Student: What surface does this nanobody cover on ferrous iron transport protein A from Actinomycetes?
The target sequence is MPVPDPAVPPSDPGPVGSPTTGSTEAPGPGPADRLRATAPGTRVVVRSRIVSGFTDTLGELRSCDGTVAVIDTRGGPAQVVVAHVVAMRIVPPPPPRRSQRVPPG
The starting nanobody is QVQLVESGGGLVQAGGSLRLSCAASGSDAVTLEMGWYRQAPGKQRELVATIDIFYEINYADSVKGRFTISRDNAKNTVYLQMNSLKPEDTAVYYCRHVLLDGDYLEAYWGQGTQVTVSS

Predicted starting complex, target first:
């Protein structure tokens, strides 16, 4: 009788792999153009096409020269090739700091 | 403290419908992925449906065409519309949110809501 994995926390928010996308971008500026128009300092999540599928980059937009965007992520600055961007959203800034931060673990 | 609260479970006849909802409270954090999982007695917890921040959706094969997941970012809430319910859908349904809290991605689970489908 298989027992569900109650001791394994669902802590793997890795890239959202979608082997098939069932949706089409609506008409209007595409995600690459929206990223180019985003002000530096804006927090974004950006999905880029790569050889093996897609990758997501989350962080604060530092700069975009129309071809390459630099996004400050938790792991450091990441370069995103704007032409490879297939989706992006602006996300809110982090909440204000509180004394109840979640411990690393 | 992040808390996920499921609602909408209950007892329903086969062929009927239920709508589950799950709201996250205690954080202003961005939710990158919301989802529903279920566990029947003596079985492994299984994925039912997920929806990410880009509205990419993934369904278990057993629920495709009958269940519809959606999210409301303003309320930090995920929904599961369950139609054409079958006795095999009987399980505890758990919601899961993956939140960006400061520089951390963390997954949170609800405590579950019972769905019982009588034949």
């Amino acid at each position: 009788m298989p027992v569900p994995d109650p001791a394994v926390p669902p802590s793997d928010p890795g890239p959202v792999g979608s082997p098939t996308t069932g949706s089409t971008e609506a008409p209007g500026p595409g995600p690459a153009d929206r990223l180019r128009a985003t002000a530096p300092g804006t927090r974004v999540v950006v999905r880029s096409r790569i050889v093996s599928g897609f990758t997501d980059t989350l962080g604060e937009l530092r700069s975009c020269d129309g071809t390459v965007a630099v996004i400050d992520t938790r792991g450091g600055p990441a370069q995103v090739v704007v032409a490879h961007v297939v989706a992006m959203r602006i996300v809110p800034p982090p909440p204000p700091r509180r004394s109840q931060r979640v411990p690393p673990g | 403290q992040v808390q996920l609260v499921e609602s909408g479970g209950g007892l329903v006849q086969a062929g009927g419908s239920l709508r589950l909802s799950c709201a996250a409270s205690g954080s202003d954090a961005v939710t990158l992925e919301m989802g529903w999982y279920r566990q029947a007695p003596g079985k492994q917890r299984e994925l039912v449906a997920t929806i990410d921040i880009f509205y990419e959706i993934n369904y278990a094969d057993s629920v495709k065409g009958r269940f519809t997941i959606s999210r409301d970012n303003a309320k930090n809430t995920v929904y599961l519309q369950m139609n054409s319910l079958k006795p095999e859908d009987t399980a505890v349904y758990y919601c899961r949110h993956v939140l960006l809290d400061g520089d951390y991605l963390e997954a949170y689970w609800g405590q579950g809501t019972q769905v019982t489908v009588s034949s």

Tutor: It covers a strand surface with neighbouring loops, where target Val45, Leu58 and Val91 offer hydrophobic patches among Arg43, Arg47, Arg74 and Arg89. Numbering is sequential along each chain, without an antibody scheme. All structures and outcomes here are computed, and none has been tested experimentally.

Student: Is the interaction likely to be reinforced by nanobody substitutions L32Y and A107D?

Tutor: Yes, likely reinforced. In CDR1, Leu32 only grazes target Leu58, whereas Tyr32 hydrogen-bonds to target Asp56 in a shifted pose. Position 107 in CDR3 makes no lasting contact either way. The new bond plausibly helps, though neither substitution is tried alone. This mutant becomes the current lead.

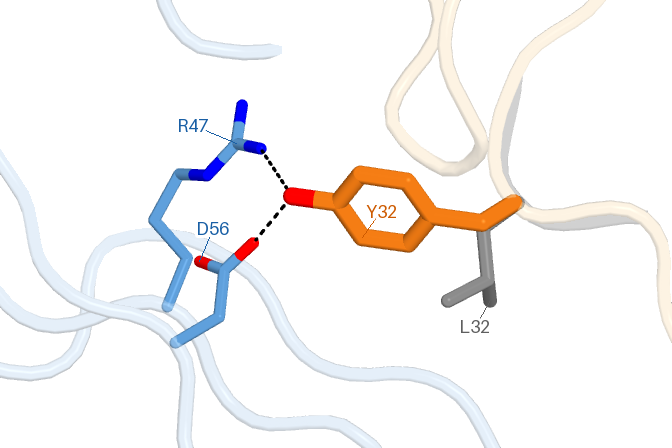
L32Y near target Arg47 and Asp56, with the old side chain gray, the new orange and target residues blue. Each close-up shows one of several predicted models, with close polar atoms joined by dashes; the description keeps to bonds found in a majority of the models.

Student: Up, down, or flat: predicted binding after V30A with D52T?

Tutor: Down. Val30 in CDR1 rests against target Val91 and Pro92, and Asp52 in CDR2 forms a salt bridge with target Arg47. The mutant cannot be placed reliably. Losing hydrophobic bulk, the charge pair or both could be responsible.

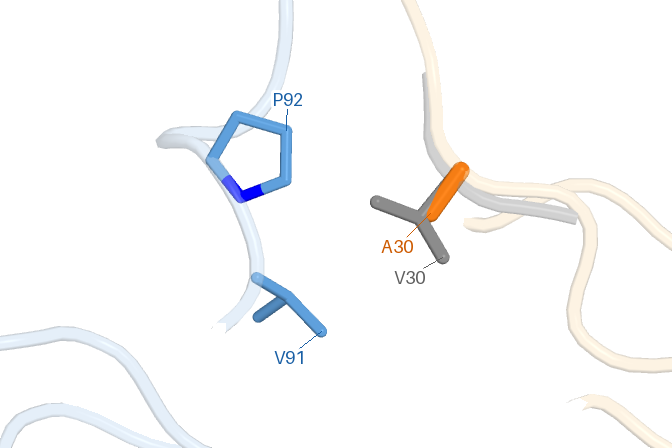
V30A beside target Val91 and Pro92.

Student: Does F54S retain, exceed, or fall short of the current lead's predicted binding?

Tutor: It falls far short. Phe54 in CDR2 lies across target Val45, Val46, Arg47, Ala87, Met88 and Arg89. With serine, no dependable pose emerges, presumably because a small polar side chain cannot cover that broad patch.

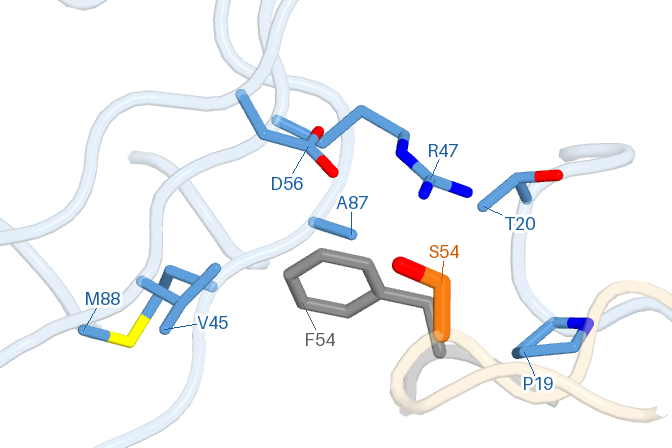
F54S with target residues including Val45, Arg47, Ala87 and Met88.

Student: Is N58K likely to strengthen the interaction?

Tutor: Yes, that is the prediction. The pose shifts, but neither asparagine nor lysine at this CDR2 position touches the target consistently, so the contacts don't explain the gain. Lys58 joins the current lead.

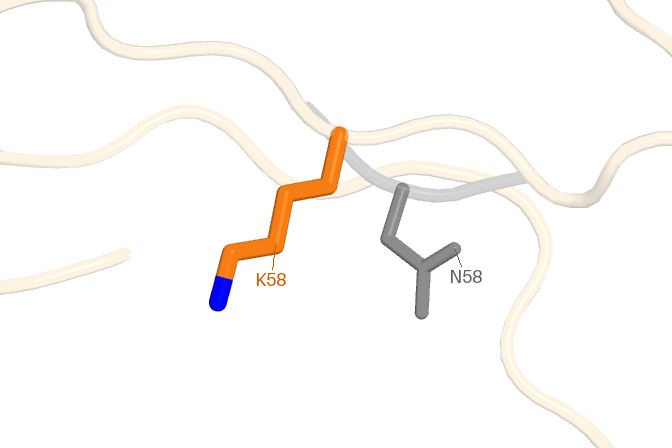
N58K, with no target residue close enough to draw.

Student: Which way does modelled binding move with D101R and Y104G in CDR3?

Tutor: It stays about flat. Position 101 trades a glancing contact with target Pro95 for one with Arg43. Tyr104 leans on target Arg74, while glycine only brushes Arg43, Leu58 and Arg74. In the shifted pose, nanobody Asp103 gains a salt bridge with that arginine at 74, perhaps offsetting the lost ring. Neither substitution is kept.

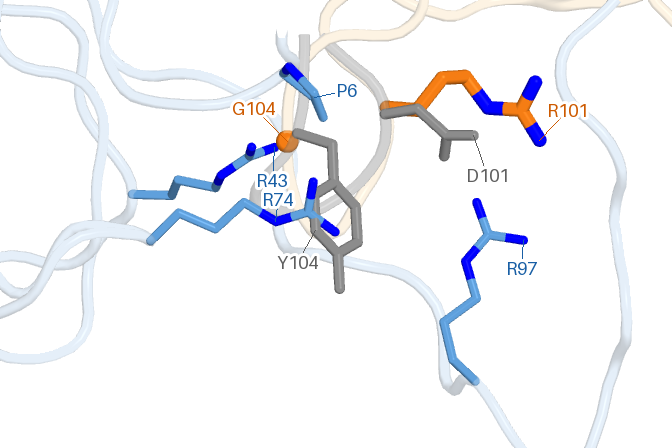
D101R and Y104G with target Pro6, Arg43, Arg74 and Arg97.

Student: How does L100P compare with the current lead?

Tutor: Its predicted binding falls far short. Leu100 in CDR3 nestles against target Leu58 and Val91, and the proline mutant has no trustworthy placement. Proline reaches less far and restricts the backbone, so it may spoil both the hydrophobic contact and the loop's shape.

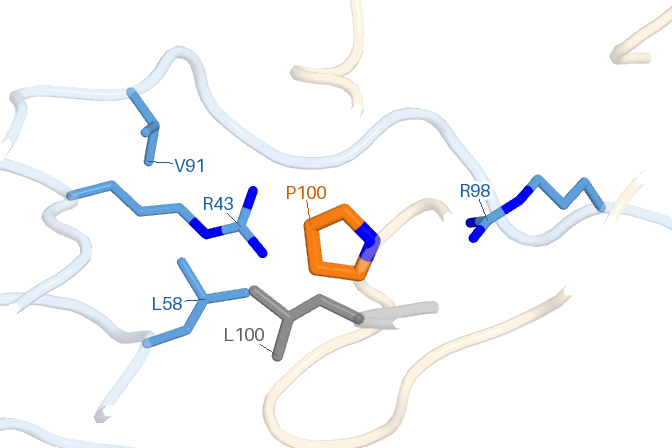
L100P with target Arg43, Leu58, Val91 and Arg98.

Student: Is Y104T likely to reinforce the interaction?

Tutor: No, it likely undermines it. The nanobody's tyrosine lies against target Arg74, which threonine hardly reaches in the shifted pose. Aromatic rings pair well with arginine, so lost contact may be the cost. Still, the glycine mutant holds level alongside another substitution, so the ring seems dispensable in some settings.

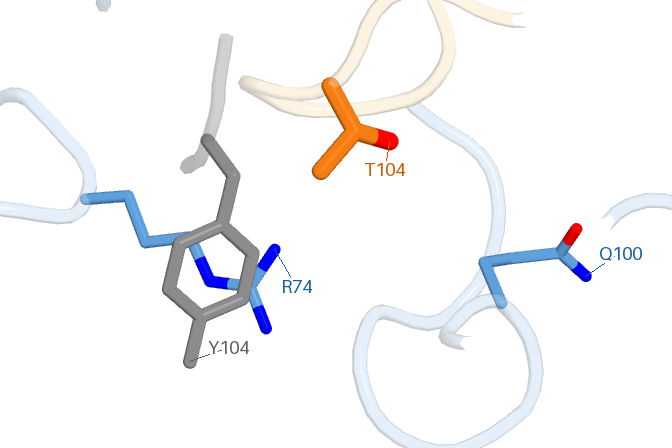
Y104T near target Arg74 and Gln100.

Student: Up, down, or flat for predicted binding after I53S?

Tutor: Sharply down. Ile53 in CDR2 presses against target Arg89 and hydrogen-bonds to it through the backbone. The serine mutant's pose is uncertain. Serine can still make backbone bonds, so the missing hydrophobic bulk is the likelier cause.

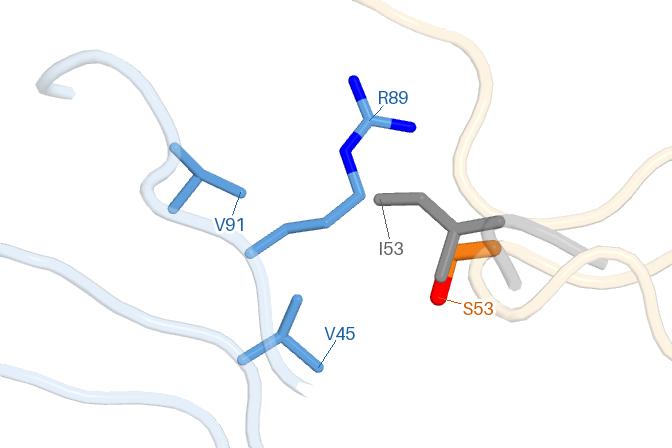
I53S with target Val45, Arg89 and Val91.

Student: Does L100I match, exceed, or fall short of the current lead?

Tutor: It exceeds it in predicted binding. Isoleucine meets the same target residues as leucine, Leu58 and Val91, but the pose adjusts. Nanobody Tyr32 now also rests against target Asp56, and nanobody Asp103 forms a salt bridge with target Arg43, while nanobody Phe54 loses target Arg89. Branching nearer the backbone may seat the loop better. Ile100 is carried forward.

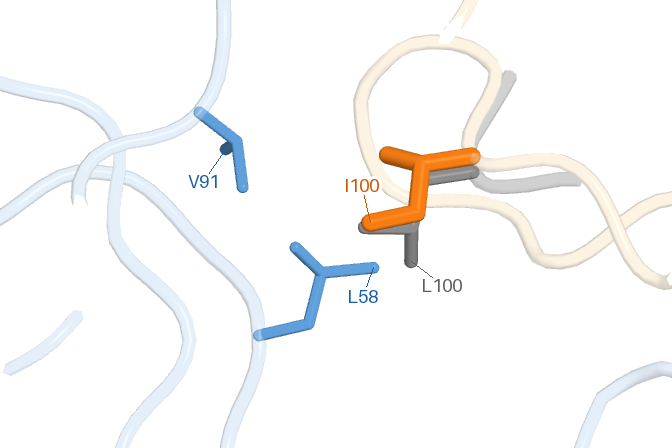
L100I against target Leu58 and Val91.

Student: Are Y32S and L105R together likely to reinforce the interaction?

Tutor: No, they likely undermine it severely. Tyr32 contacts and hydrogen-bonds to target Asp56, and Leu105 in CDR3 touches target Leu58. Neither replacement holds a contact, and the nanobody sits differently. Serine may be too short and arginine ill suited to a hydrophobic partner, but their effects can't be separated.

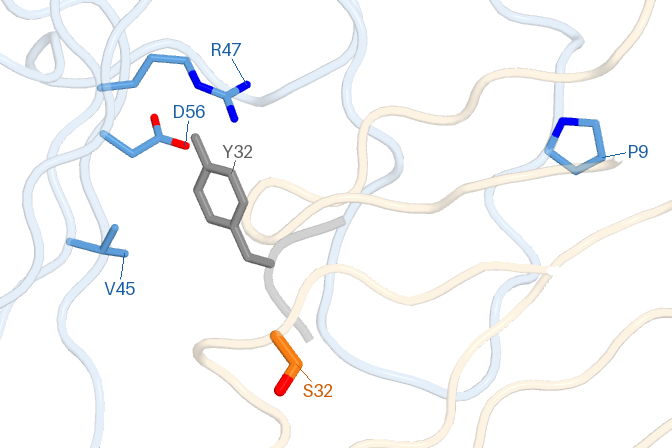
Y32S with target Pro9, Val45, Arg47 and Asp56.

Student: Where does modelled binding go after K58D?

Tutor: It stays roughly flat, so the nanobody keeps Lys58. The pose shifts, but neither residue engages the target steadily. Since reversing the charge matters so little, positive charge probably doesn't explain the earlier gain from lysine.

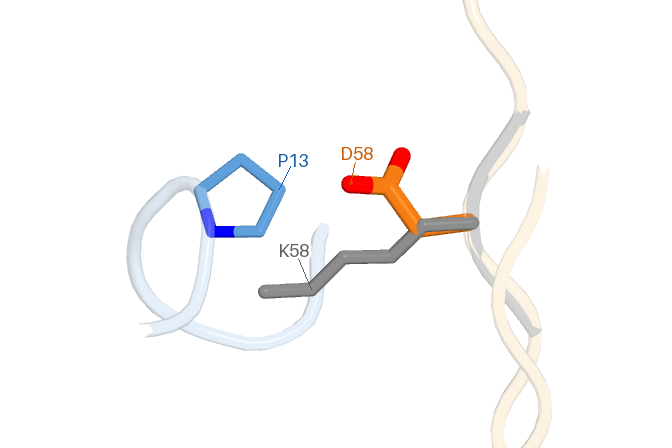
K58D near target Pro13.

Student: How does I53M with D103L measure up against the current lead?

Tutor: It exceeds it in predicted binding. Met53 keeps isoleucine's contacts with target Val45 and Arg89. Asp103 touches target Arg74 and pairs with Arg43; leucine gives up that salt bridge and lies against Arg43, Gly59 and Arg74. As the pose shifts, nanobody Phe54 regains target Arg89. Arginine's hydrocarbon stem can suit a nonpolar neighbour, although either substitution could supply the gain. Both enter the current lead.

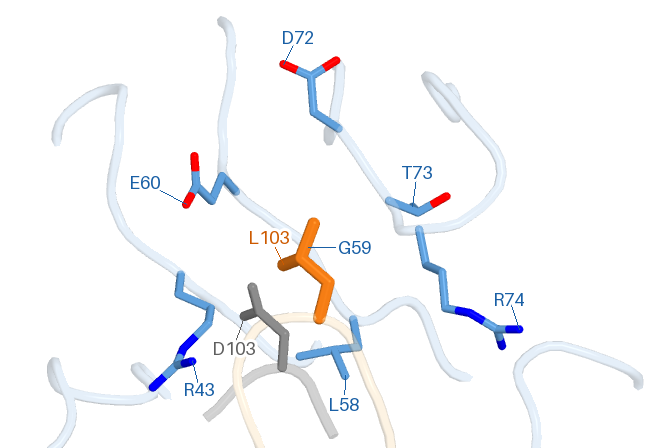
D103L with target residues including Arg43, Gly59 and Arg74.

Student: Is the interaction likely to be strengthened by L103I and Y104S?

Tutor: No, it is likely left about as is. Ile103 keeps leucine's contacts and adds target Thr73. Ser104 replaces the ring's contact with target Arg74 by a hydrogen bond, while nanobody Leu105 loses target Pro9 in the shifted pose. Gains and losses may cancel, and the current lead stands.

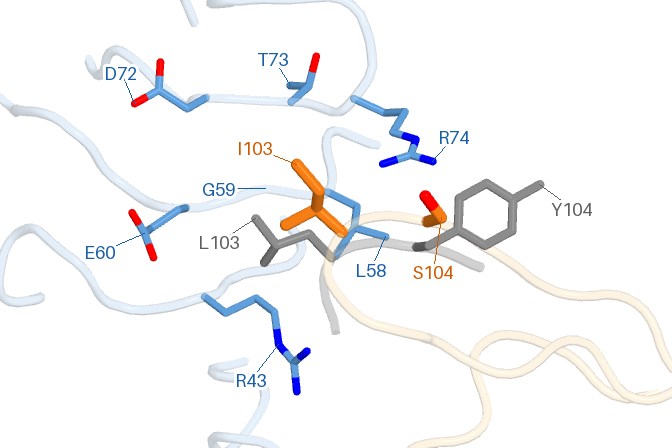
L103I and Y104S with target residues including Arg43, Gly59, Thr73 and Arg74.

Student: Up, down, or flat: predicted binding after R96M and L105E?

Tutor: Far down. Arg96, at the base of CDR3, skims target Ala7, and methionine makes no stable contact. Leu105 rests on target Pro9, whereas glutamate only grazes target Leu58 as the pose moves. Both mutants with a charge at 105 fare badly, suggesting a nonpolar preference, but each carries a second substitution.

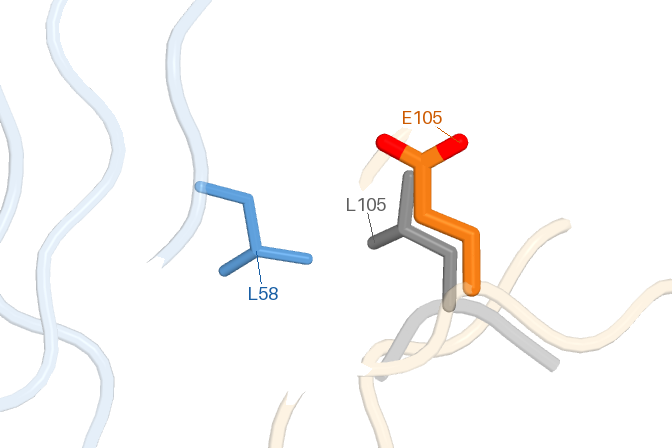
L105E near target Leu58.

Student: Does E33K retain, exceed, or fall short of the current lead's modelled binding?

Tutor: It roughly retains it. Glu33 in CDR1 lightly touches target Pro10 and Ser11. Lysine forms a salt bridge with target Asp5, and in the shifted pose nanobody Met53 gains a backbone hydrogen bond to target Arg89. An exposed charge pair on a probably flexible stretch may be worth little. Glu33 stays.

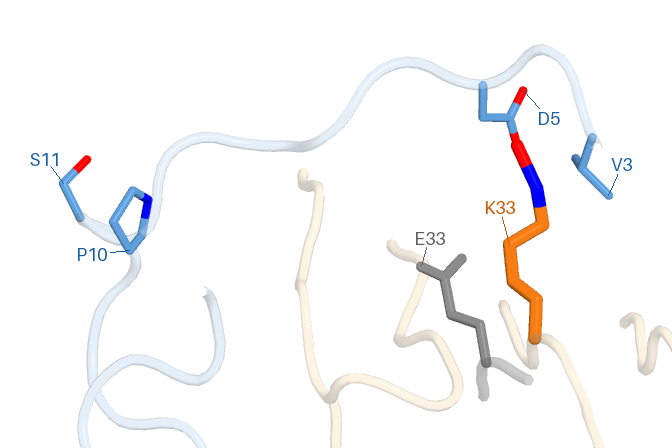
E33K with target Val3, Asp5, Pro10 and Ser11.

Student: Are Y55F and I57V likely to reinforce the interaction?

Tutor: No, they likely leave it much as is. Neither CDR2 position has a persistent target contact before or after, which fits these conservative changes mattering little. The pose shifts and nanobody Leu105 loses target Pro9. Neither substitution is kept.

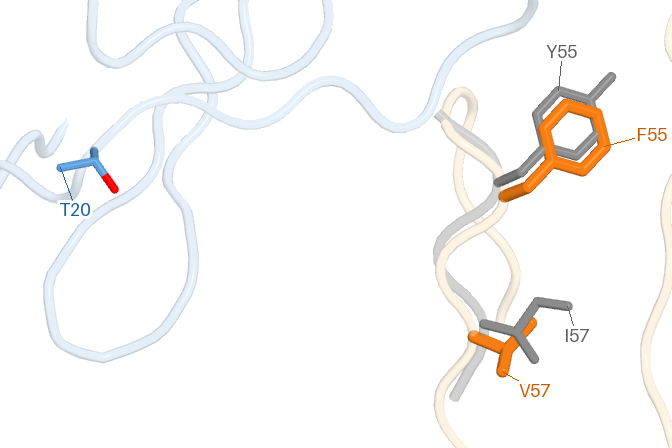
Y55F and I57V with target Thr20.

Student: Which design comes out best overall?

Tutor: The one carrying L32Y, I53M, N58K, L100I, D103L and A107D. Its predicted binding is far better than the starting nanobody's, and its interface is modelled with confidence.
Its sequence is QVQLVESGGGLVQAGGSLRLSCAASGSDAVTYEMGWYRQAPGKQRELVATIDMFYEIKYADSVKGRFTISRDNAKNTVYLQMNSLKPEDTAVYYCRHVLIDGLYLEDYWGQGTQVTVSS

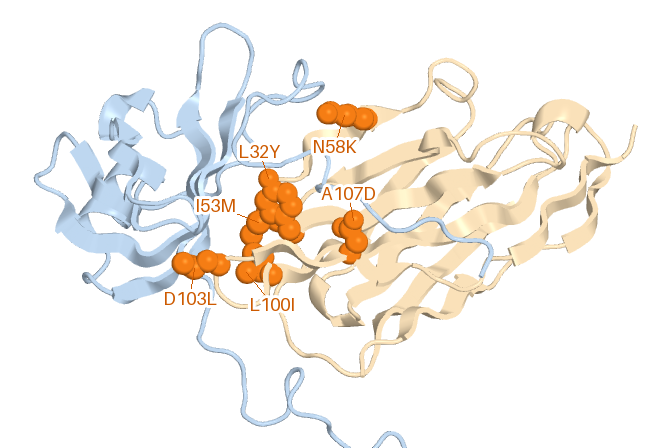
The final complex, with the target pale blue, the nanobody pale orange and side chains that differ from the start as orange spheres.

Student: So what does this target want from a binder?

Tutor: The predictions favor hydrophobic coverage of its strands, including the stems of its arginines. The clearest cases are nanobody Phe54 over target Val45, Arg47, Ala87, Met88 and Arg89; methionine or isoleucine at 53 against target Val45 and Arg89; and isoleucine at 100 against target Leu58 and Val91.

With less certainty, since the substitutions come in pairs, they favor nanobody Tyr32 bonding to target Asp56, Asp52 pairing with target Arg47, Val30 on target Val91, leucine or isoleucine at 103 between target Arg43 and Arg74, and Leu105 near target Pro9. Nanobody Tyr104 suits target Arg74 better than threonine does, though glycine and serine are tolerated alongside other changes.

They argue against serine at nanobody positions 53 and 54, proline at 100 and, more tentatively, serine at 32 or a charge at 105. An added salt bridge does not reliably improve predicted binding, so the priority is to keep the hydrophobic patches covered.